Designing an antibody Fv against YaaA

The target is the S4 domain-containing protein YaaA from the Terrabacteria group: MKTIYIHSEYITLGQLLKFAGIIRNGGEAKSYLATHEVKVNGEFDNRRGRKLRDGDQVFIDNKDFLIKNNVCTE

The starting Fv, with heavy (HC) and light (LC) chains each numbered sequentially: VH: DVQLQESGPSLVKPSQTLSLTCSVTGDIDPDEYWSWIRKFPGNRLEYMGYVLSDGDAQYNPSLKSRISITRDTSKNQYYLDLNSVTTEDTATYYCANEDLDYWGQGTLVTVSA VL: DIVLTQSPATLSVTPGNSVSLSCRASQSVLEFLHWYQQKSHESPRLLIKAADELESGIPSRFSGSGSGTDFTLSINSVETEDFGMYFCQQDVGVLSTFGGGTKLEIK

Predicted starting complex, target first:
Amino acid sequence: MKTIYIHSEYITLGQLLKFAGIIRNGGEAKSYLATHEVKVNGEFDNRRGRKLRDGDQVFIDNKDFLIKNNVCTE
Amino acid sequence: DVQLQESGPSLVKPSQTLSLTCSVTGDIDPDEYWSWIRKFPGNRLEYMGYVLSDGDAQYNPSLKSRISITRDTSKNQYYLDLNSVTTEDTATYYCANEDLDYWGQGTLVTVSA
Amino acid sequence: DIVLTQSPATLSVTPGNSVSLSCRASQSVLEFLHWYQQKSHESPRLLIKAADELESGIPSRFSGSGSGTDFTLSINSVETEDFGMYFCQQDVGVLSTFGGGTKLEIK
């Protein structure tokens, strides 16, 4: 399981694809999600705008990702 | 393909709120977020922020205290409000889609007394 | 905040010659670096996406290269229609940013 650290309240599923290096540009996110199974917390969810927050688990590309908010709040 | 068009006043007085509308037509992706960008007289581009399909927005930190980006999904309209403007907010304002491959024609807003 | 630094600020060229424009990122943007052309009184036009992918309808004299922090836009045999502003843009971050631009002008 790979941990993705975020510095915002959330990131979107489309942004996760970019941060994880699964796609090379934002235009690929739509095509990727249309042709690949994605699960968020065990439920299928292919919405590019799906919000991912601290503690969310995402299954993509046969890999598990854990979203961790590295909130060193100011 | 989508078409975007900005509308609103071309002249705003200092301390007022600058309010613009982006109207979108065409093949609209319900998951897409929509952006506002401005170009200053010196040809510098600034990304201002975007609004997600559910109405939540993300803003450039330099503008965060003054900016609001909202939407009306039933009209496919996206709104920019910039509060407390100064002459430094004079710029051409653009709306664009998520990937920034479709842009409106831009609208020049002059902030002047 | 990811800062994109473009150089040179102005590039004067005689049509027919080739040029290269530089964009450097303050931290890695992977391949999420895009190039735009903007002529006077027009909206920005996407030329190159993902560092090296030529956008449909853009002439093949345009090409892009680089990854990580150092990127180049190349124009082979500049034509008179190519004069104007060129911007790089990253979208790996939550918010996109633009470079300061390079003005391509006739020598």
């Amino acid at each position: 399981m790979k941990t993705i650290y975020i510095h915002s309240e959330y990131i979107t599923l489309g942004q996760l694809l970019k941060f994880a290096g699964i796609i090379r540009n934002g235009g690929e996110a739509k095509s990727y999600l249309a042709t690949h199974e994605v699960k968020v917390n065990g439920e299928f969810d292919n919405r590019r705008g799906r919000k991912l927050r601290d503690g969310d688990q995402v299954f993509i590309d046969n890999k598990d990702f854990l979203i961790k908010n590295n909130v060193c709040t100011e | 393909d989508v078409q975007l068009q900005e509308s609103g006043p071309s002249l705003v007085k200092p301390s007022q709120t600058l309010s613009l509308t982006c109207s979108v037509t065409g093949d609209i992706d319900p998951d897409e977020y929509w952006s506002w960008i401005r170009k200053f007289p010196g040809n510098r581009l600034e990304y201002m922020g975007y609004v997600l399909s559910d109405g939540d927005a993300q803003y450039n930190p330099s503008l965060k205290s003054r900016i609001s980006i909202t939407r009306d999904t039933s009209k496919n309209q996206y709104y920019l409000d910039l509060n407390s403007v100064t002459t430094e907010d004079t710029a051409t304002y653009y709306c664009a889609n998520e990937d920034l491959d479709y842009w409106g024609q831009g609208t020049l807003v002059t902030v002047s007394a | 905040d990811i800062v994109l630094t473009q150089s040179p600020a102005t590039l004067s060229v005689t049509p027919g010659n080739s040029v290269s424009l530089s964009c450097r990122a303050s931290q890695s943007v992977l391949e999420f670096l895009h190039w735009y052309q903007q002529k006077s009184h027009e909206s920005p036009r996407l030329l190159i996406k993902a560092a090296d992918e030529l956008e449909s309808g853009i002439p093949s004299r345009f090409s892009g290269s680089g990854s990580g922090t150092d990127f180049t836009l190349s124009i082979n045999s500049v034509e008179t229609e190519d004069f104007g502003m060129y911007f790089c843009q990253q979208d790996v971050g939550v918010l996109s940013t633009f470079g300061g631009g390079t003005k391509l002008e006739i020598k």

All structures and binding effects here are computed, not measured.

Problem: HC E98, in CDR-H3, packs against target R48 and forms a salt bridge with it. How does E98N fare?

Solution: It scores below the starting design and is dropped. No reliable pose emerges, but a shorter, neutral side chain would presumably forfeit the charge pairing.

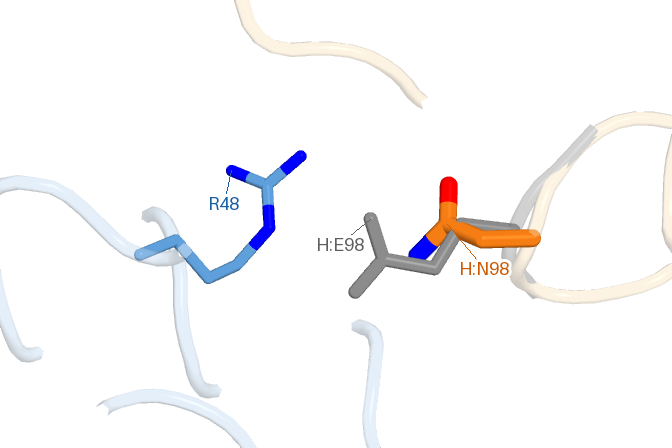
HC E98N overlaid on the earlier pose near target R48, with the old side chain gray, the new one orange and target residues blue. Here and below, any dashes link polar atoms that lie close in one sampled model; the description keeps to bonds found in a majority of the models.

Problem: HC D29, in CDR-H1, forms salt bridges with target K30 and R48. What does D29N do?

Solution: It is predicted to be strongly deleterious and is discarded. The pose is uncertain. Asparagine nearly matches aspartate in shape, so the missing charge is the likely cause.

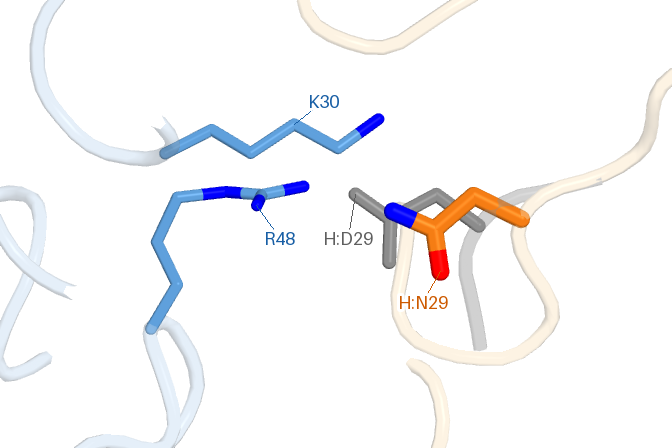
HC D29N overlaid on the earlier pose near target K30 and R48.

Problem: LC V92, in CDR-L3, only grazes F19 on a target helix. What follows from V92F?

Solution: The substitution is predicted to be beneficial, and this variant becomes the running best. The ring packs against F19, probably burying hydrophobic surface that valine hardly reaches. LC E31 also gains packing against target R24.

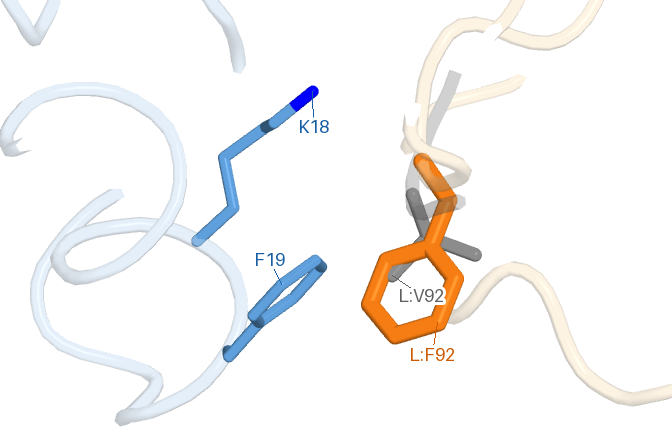
LC V92F beside target K18 and F19.

Problem: LC A50, in CDR-L2, rests against N25 in a target loop. How does A50Q compare?

Solution: It is inferior by the score, so alanine stays. Glutamine packs on target R24 and N25 and hydrogen-bonds to the R24 backbone, while LC E31 loses its packing on R24. The larger side chain may crowd this loop despite its added contacts.

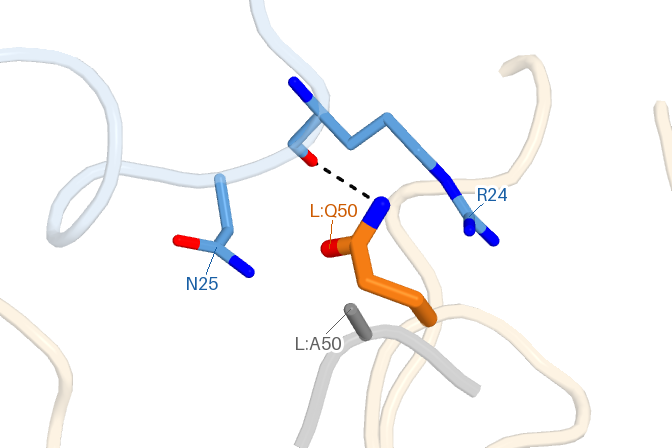
LC A50Q beside target R24 and N25.

Problem: LC D52, in CDR-L2, forms a salt bridge with target R24. What is the effect of D52Q?

Solution: It is predicted to be neutral, and the running best stands. Glutamine makes no lasting target contact, and LC E31 again loses its packing. However, LC F92 gains packing on target K18, and LC E53 no longer lies near the like-charged target E28. These shifts may offset the lost bridge.

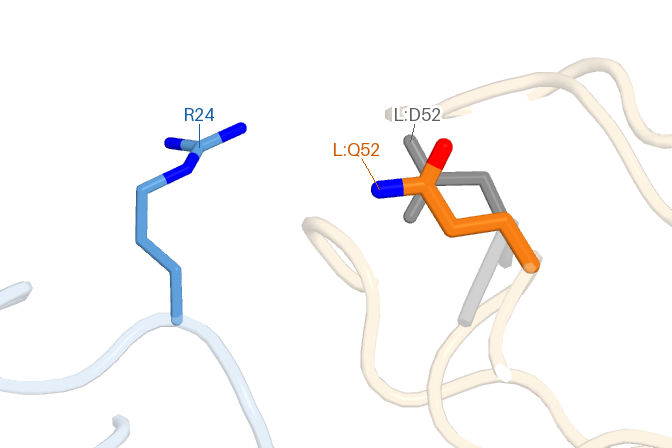
LC D52Q beside target R24.

Problem: In the running best, HC D29 pairs with target R48. What happens with D29T?

Solution: The variant is predicted to bind more weakly and is set aside. Threonine packs on target K30, HC D99 picks up a salt bridge with R48, and LC E31 loses its packing. The substitute bridge apparently cannot make up for an uncharged position 29.

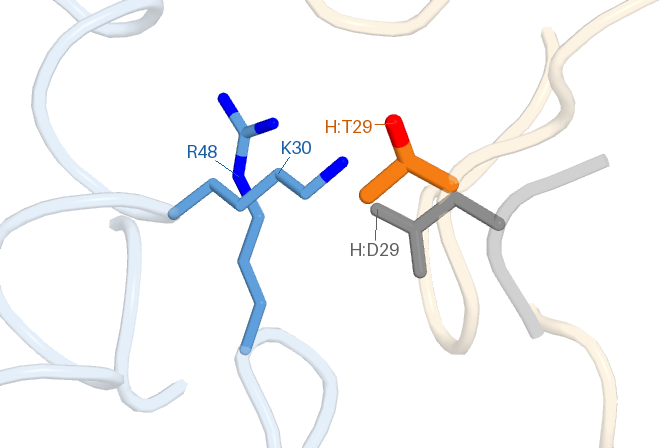
HC D29T beside target K30 and R48.

Problem: HC D99, in CDR-H3, brushes target G26 and G27, while LC F32, in CDR-L1, packs on target K18, I23, R24 and N25. How does HC D99E/LC F32V fare?

Solution: It scores above the running best and replaces it. The longer glutamate packs on both helical glycines and hydrogen-bonds to their backbone. Valine retains only the R24 contact. LC D91 gains a salt bridge with K18, LC A50 shifts from N25 to R24, and HC D31 loses packing on target R48. Removing the ring may let the chains settle differently, but neither substitution can be credited alone.

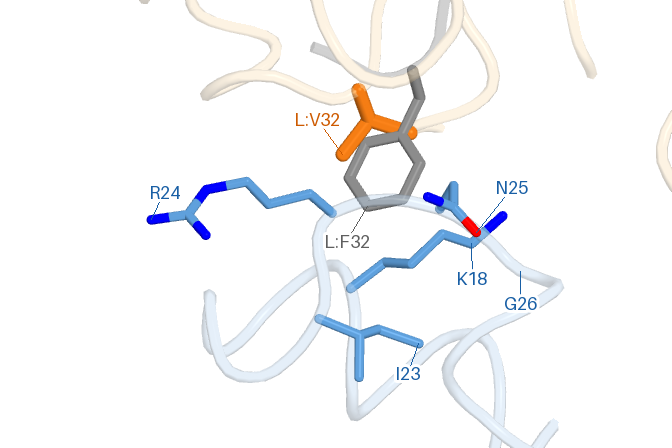
LC F32V beside target K18, I23, R24, N25 and G26.

Problem: LC G93, in CDR-L3, makes only glancing contact with target F19. What does G93R bring?

Solution: It is predicted to be damaging and is not kept. Arginine merely skims target Y5 and F19. Contacts appear elsewhere, including LC V94 against F19, but LC D91 loses its backbone hydrogen bond with target K18. The loop may need glycine's flexibility, and a positive charge may suit this basic surface poorly.

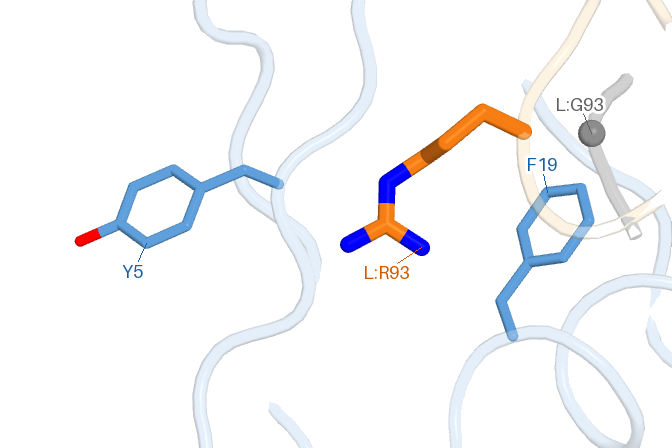
LC G93R beside target Y5 and F19.

Problem: LC V32 packs on target R24, and LC F92 on target K18 and F19. How does LC V32N/F92V compare?

Solution: This variant scores below the running best, which stands. Asparagine only grazes K18, R24 and N25, and valine packs on F19 without K18. Reduced nonpolar packing at either position could account for the decline.

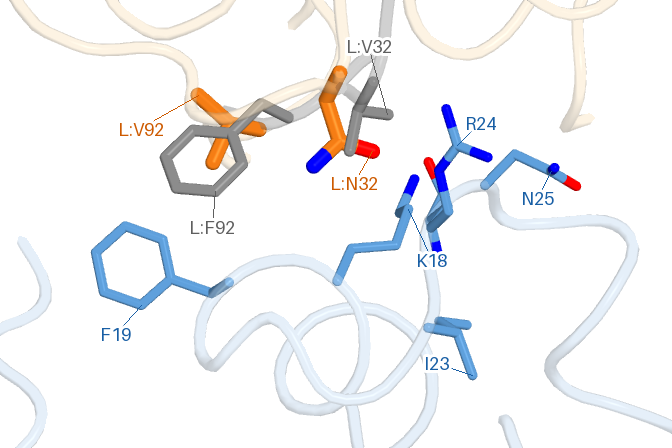
LC V32N/F92V beside target K18, F19, I23, R24 and N25.

Problem: HC E99 packs on target G26 and G27 and hydrogen-bonds to their backbone, while LC F92 lies against target K18 and F19. What comes of HC E99V/LC F92I?

Solution: Predicted to bind more tightly, this variant becomes the running best. Valine gives up the hydrogen bonds but packs on G26, and isoleucine preserves the ring's contacts. HC D31 gains a backbone hydrogen bond with target R48, HC D56 hydrogen-bonds to target Y10, and LC V32 reaches K18. The gain may reflect a closer overall fit, with each substitution's share unknown.

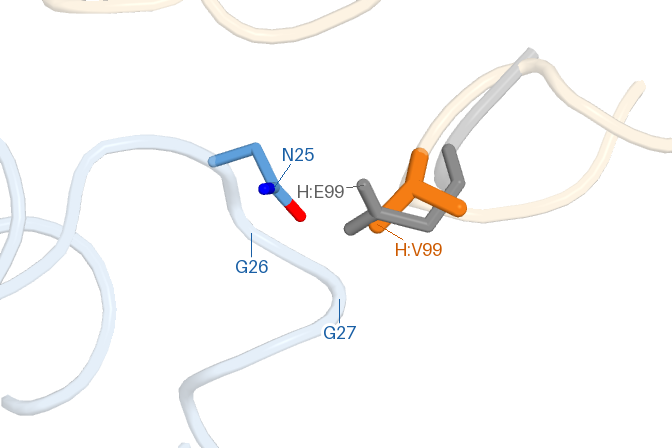
HC E99V beside target N25, G26 and G27.

Problem: In CDR-L3, LC D91 holds target K18 by a salt bridge and a backbone hydrogen bond, while LC V94 lightly touches target S8, Y10, I11 and Q15. What does LC D91G/V94S do?

Solution: It scores far below the running best and is dropped. Glycine keeps the hydrogen bond but loses the bridge, and serine only brushes S8 and Q15. HC E32 and Y33 gain contacts with target R48 and T12, respectively, while HC D31 loses its bond with R48. The lost charge is a plausible cause, though a looser loop or the smaller residue at 94 may contribute.

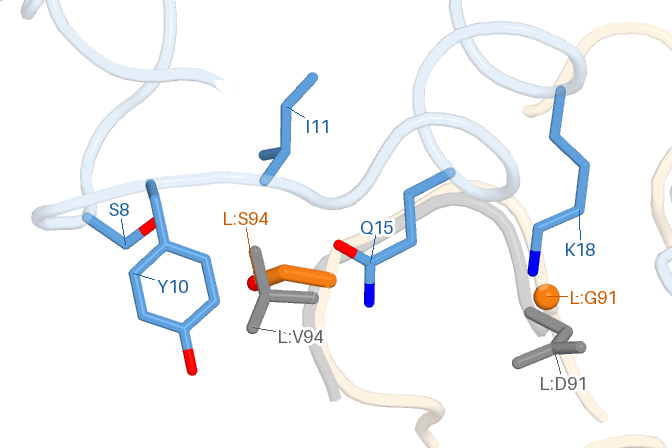
LC D91G/V94S beside target S8, Y10, I11, Q15 and K18.

Problem: LC L30, in CDR-L1, skims target K18, F19 and G21. LC A50 packs on target R24 and shares a backbone hydrogen bond with it. How does LC L30I/A50L fare?

Solution: The pair is predicted to be severely damaging and is discarded. Without a dependable pose, contacts cannot explain this. Crowding at position 50 would fit the A50Q result, but L30I may also matter.

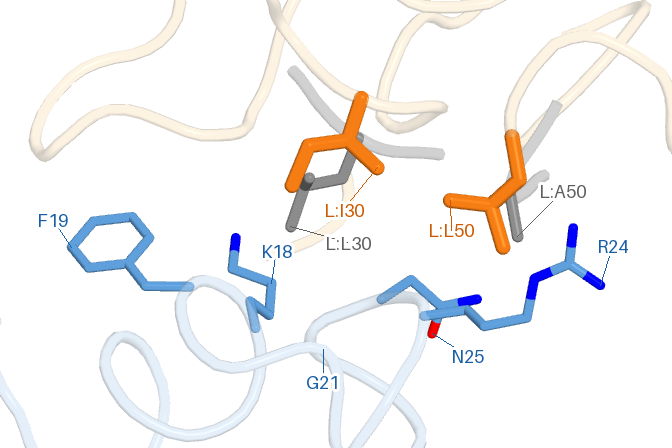
LC L30I/A50L with target K18, F19, G21, R24 and N25.

Problem: LC E31, in CDR-L1, packs on target R24, and LC D91 pairs with target K18. What is the effect of LC E31S/D91S?

Solution: The variant is inferior by the score and is not retained. S31 hardly reaches R24, and S91 keeps only the backbone hydrogen bond. HC E32 gains a bridge to target R48, but the HC D31 and D56 hydrogen bonds disappear, along with LC I92's packing on K18. Both variants lacking D91 decline, suggesting that its charge helps, although neither isolates it.

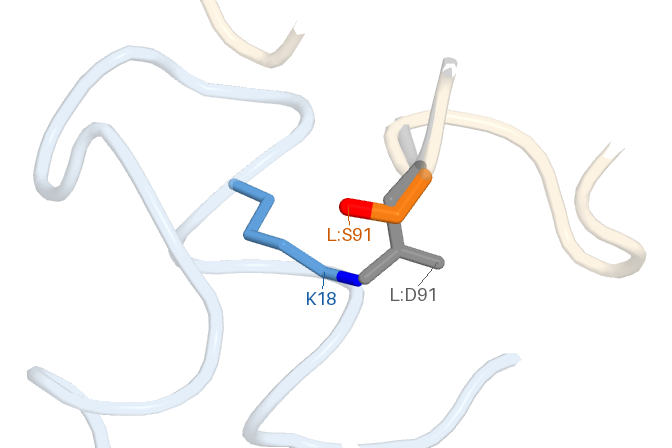
LC D91S beside target K18.

Problem: LC V32 packs on target K18 and R24. LC E53, in CDR-L2, packs on and forms a salt bridge with R24, but lies near the like-charged target E28. What follows from LC V32A/E53D?

Solution: It is predicted to bind more weakly, so the running best stands. Alanine scarcely touches R24, and aspartate has no stable target contact. LC H34 loses its packing on target N25, and HC D56 its bond to target Y10. Both replacements seem too short, outweighing any relief from repulsion.

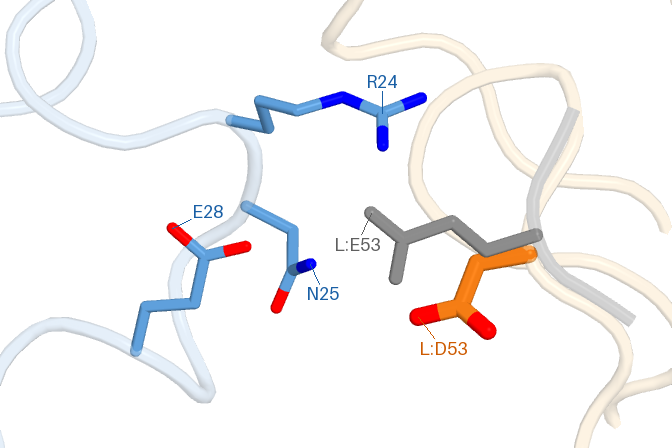
LC E53D beside target R24, N25 and E28.

Problem: HC D29 bridges to target K30 and R48. How does D29Y compare?

Solution: It is predicted to be strongly deleterious and is dropped. Tyrosine packs against both residues without pairing with their charges, and the HC D31 and D56 hydrogen bonds are lost. As with asparagine and threonine, the absent negative charge is the likely reason.

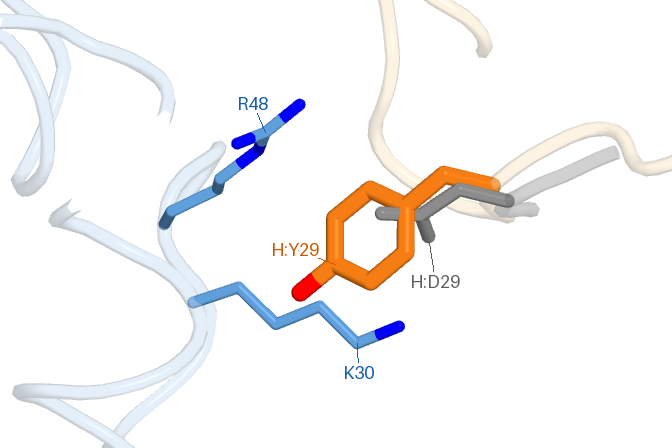
HC D29Y beside target K30 and R48.

The best design overall carries HC D99V and LC F32V/V92I. It scores far above the start and has a confidently predicted interface: VH: DVQLQESGPSLVKPSQTLSLTCSVTGDIDPDEYWSWIRKFPGNRLEYMGYVLSDGDAQYNPSLKSRISITRDTSKNQYYLDLNSVTTEDTATYYCANEVLDYWGQGTLVTVSA VL: DIVLTQSPATLSVTPGNSVSLSCRASQSVLEVLHWYQQKSHESPRLLIKAADELESGIPSRFSGSGSGTDFTLSINSVETEDFGMYFCQQDIGVLSTFGGGTKLEIK

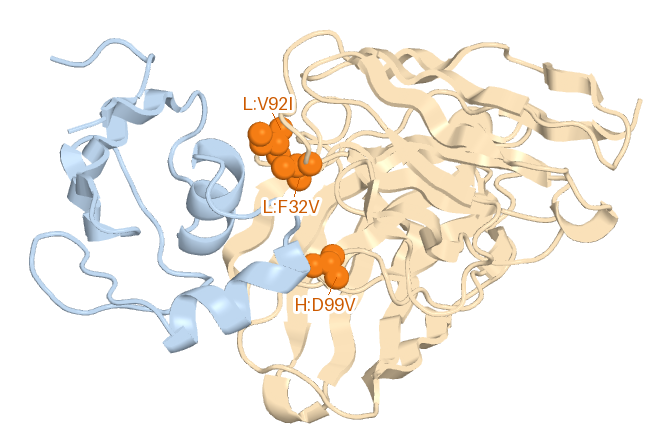
The final complex, with the target pale blue, the binder pale orange and side chains that differ from the start shown as orange spheres.

Against YaaA, the predictions favor acidic side chains facing the target's lysines and arginines. The clearest cases are HC D29 at K30 and R48, and HC E98 at R48. LC D91 at K18 and the long LC E53 at R24 have less direct support, while LC D52 appears replaceable. In CDR-H2, HC Y50, L52, D54, D56 and Q58 together engage target Y10, T12, Q15 and K51, though none is varied here.

The predictions also favor nonpolar packing: isoleucine or phenylalanine at LC 92 against target K18 and F19 and, with evidence only from paired substitutions, valine at LC 32 against K18 and R24 and at HC 99 against G26. They favor keeping LC A50 small and LC G93 unchanged, and they disfavor neutralizing the key acids or shortening the side chains around R24, even when new contacts appear elsewhere.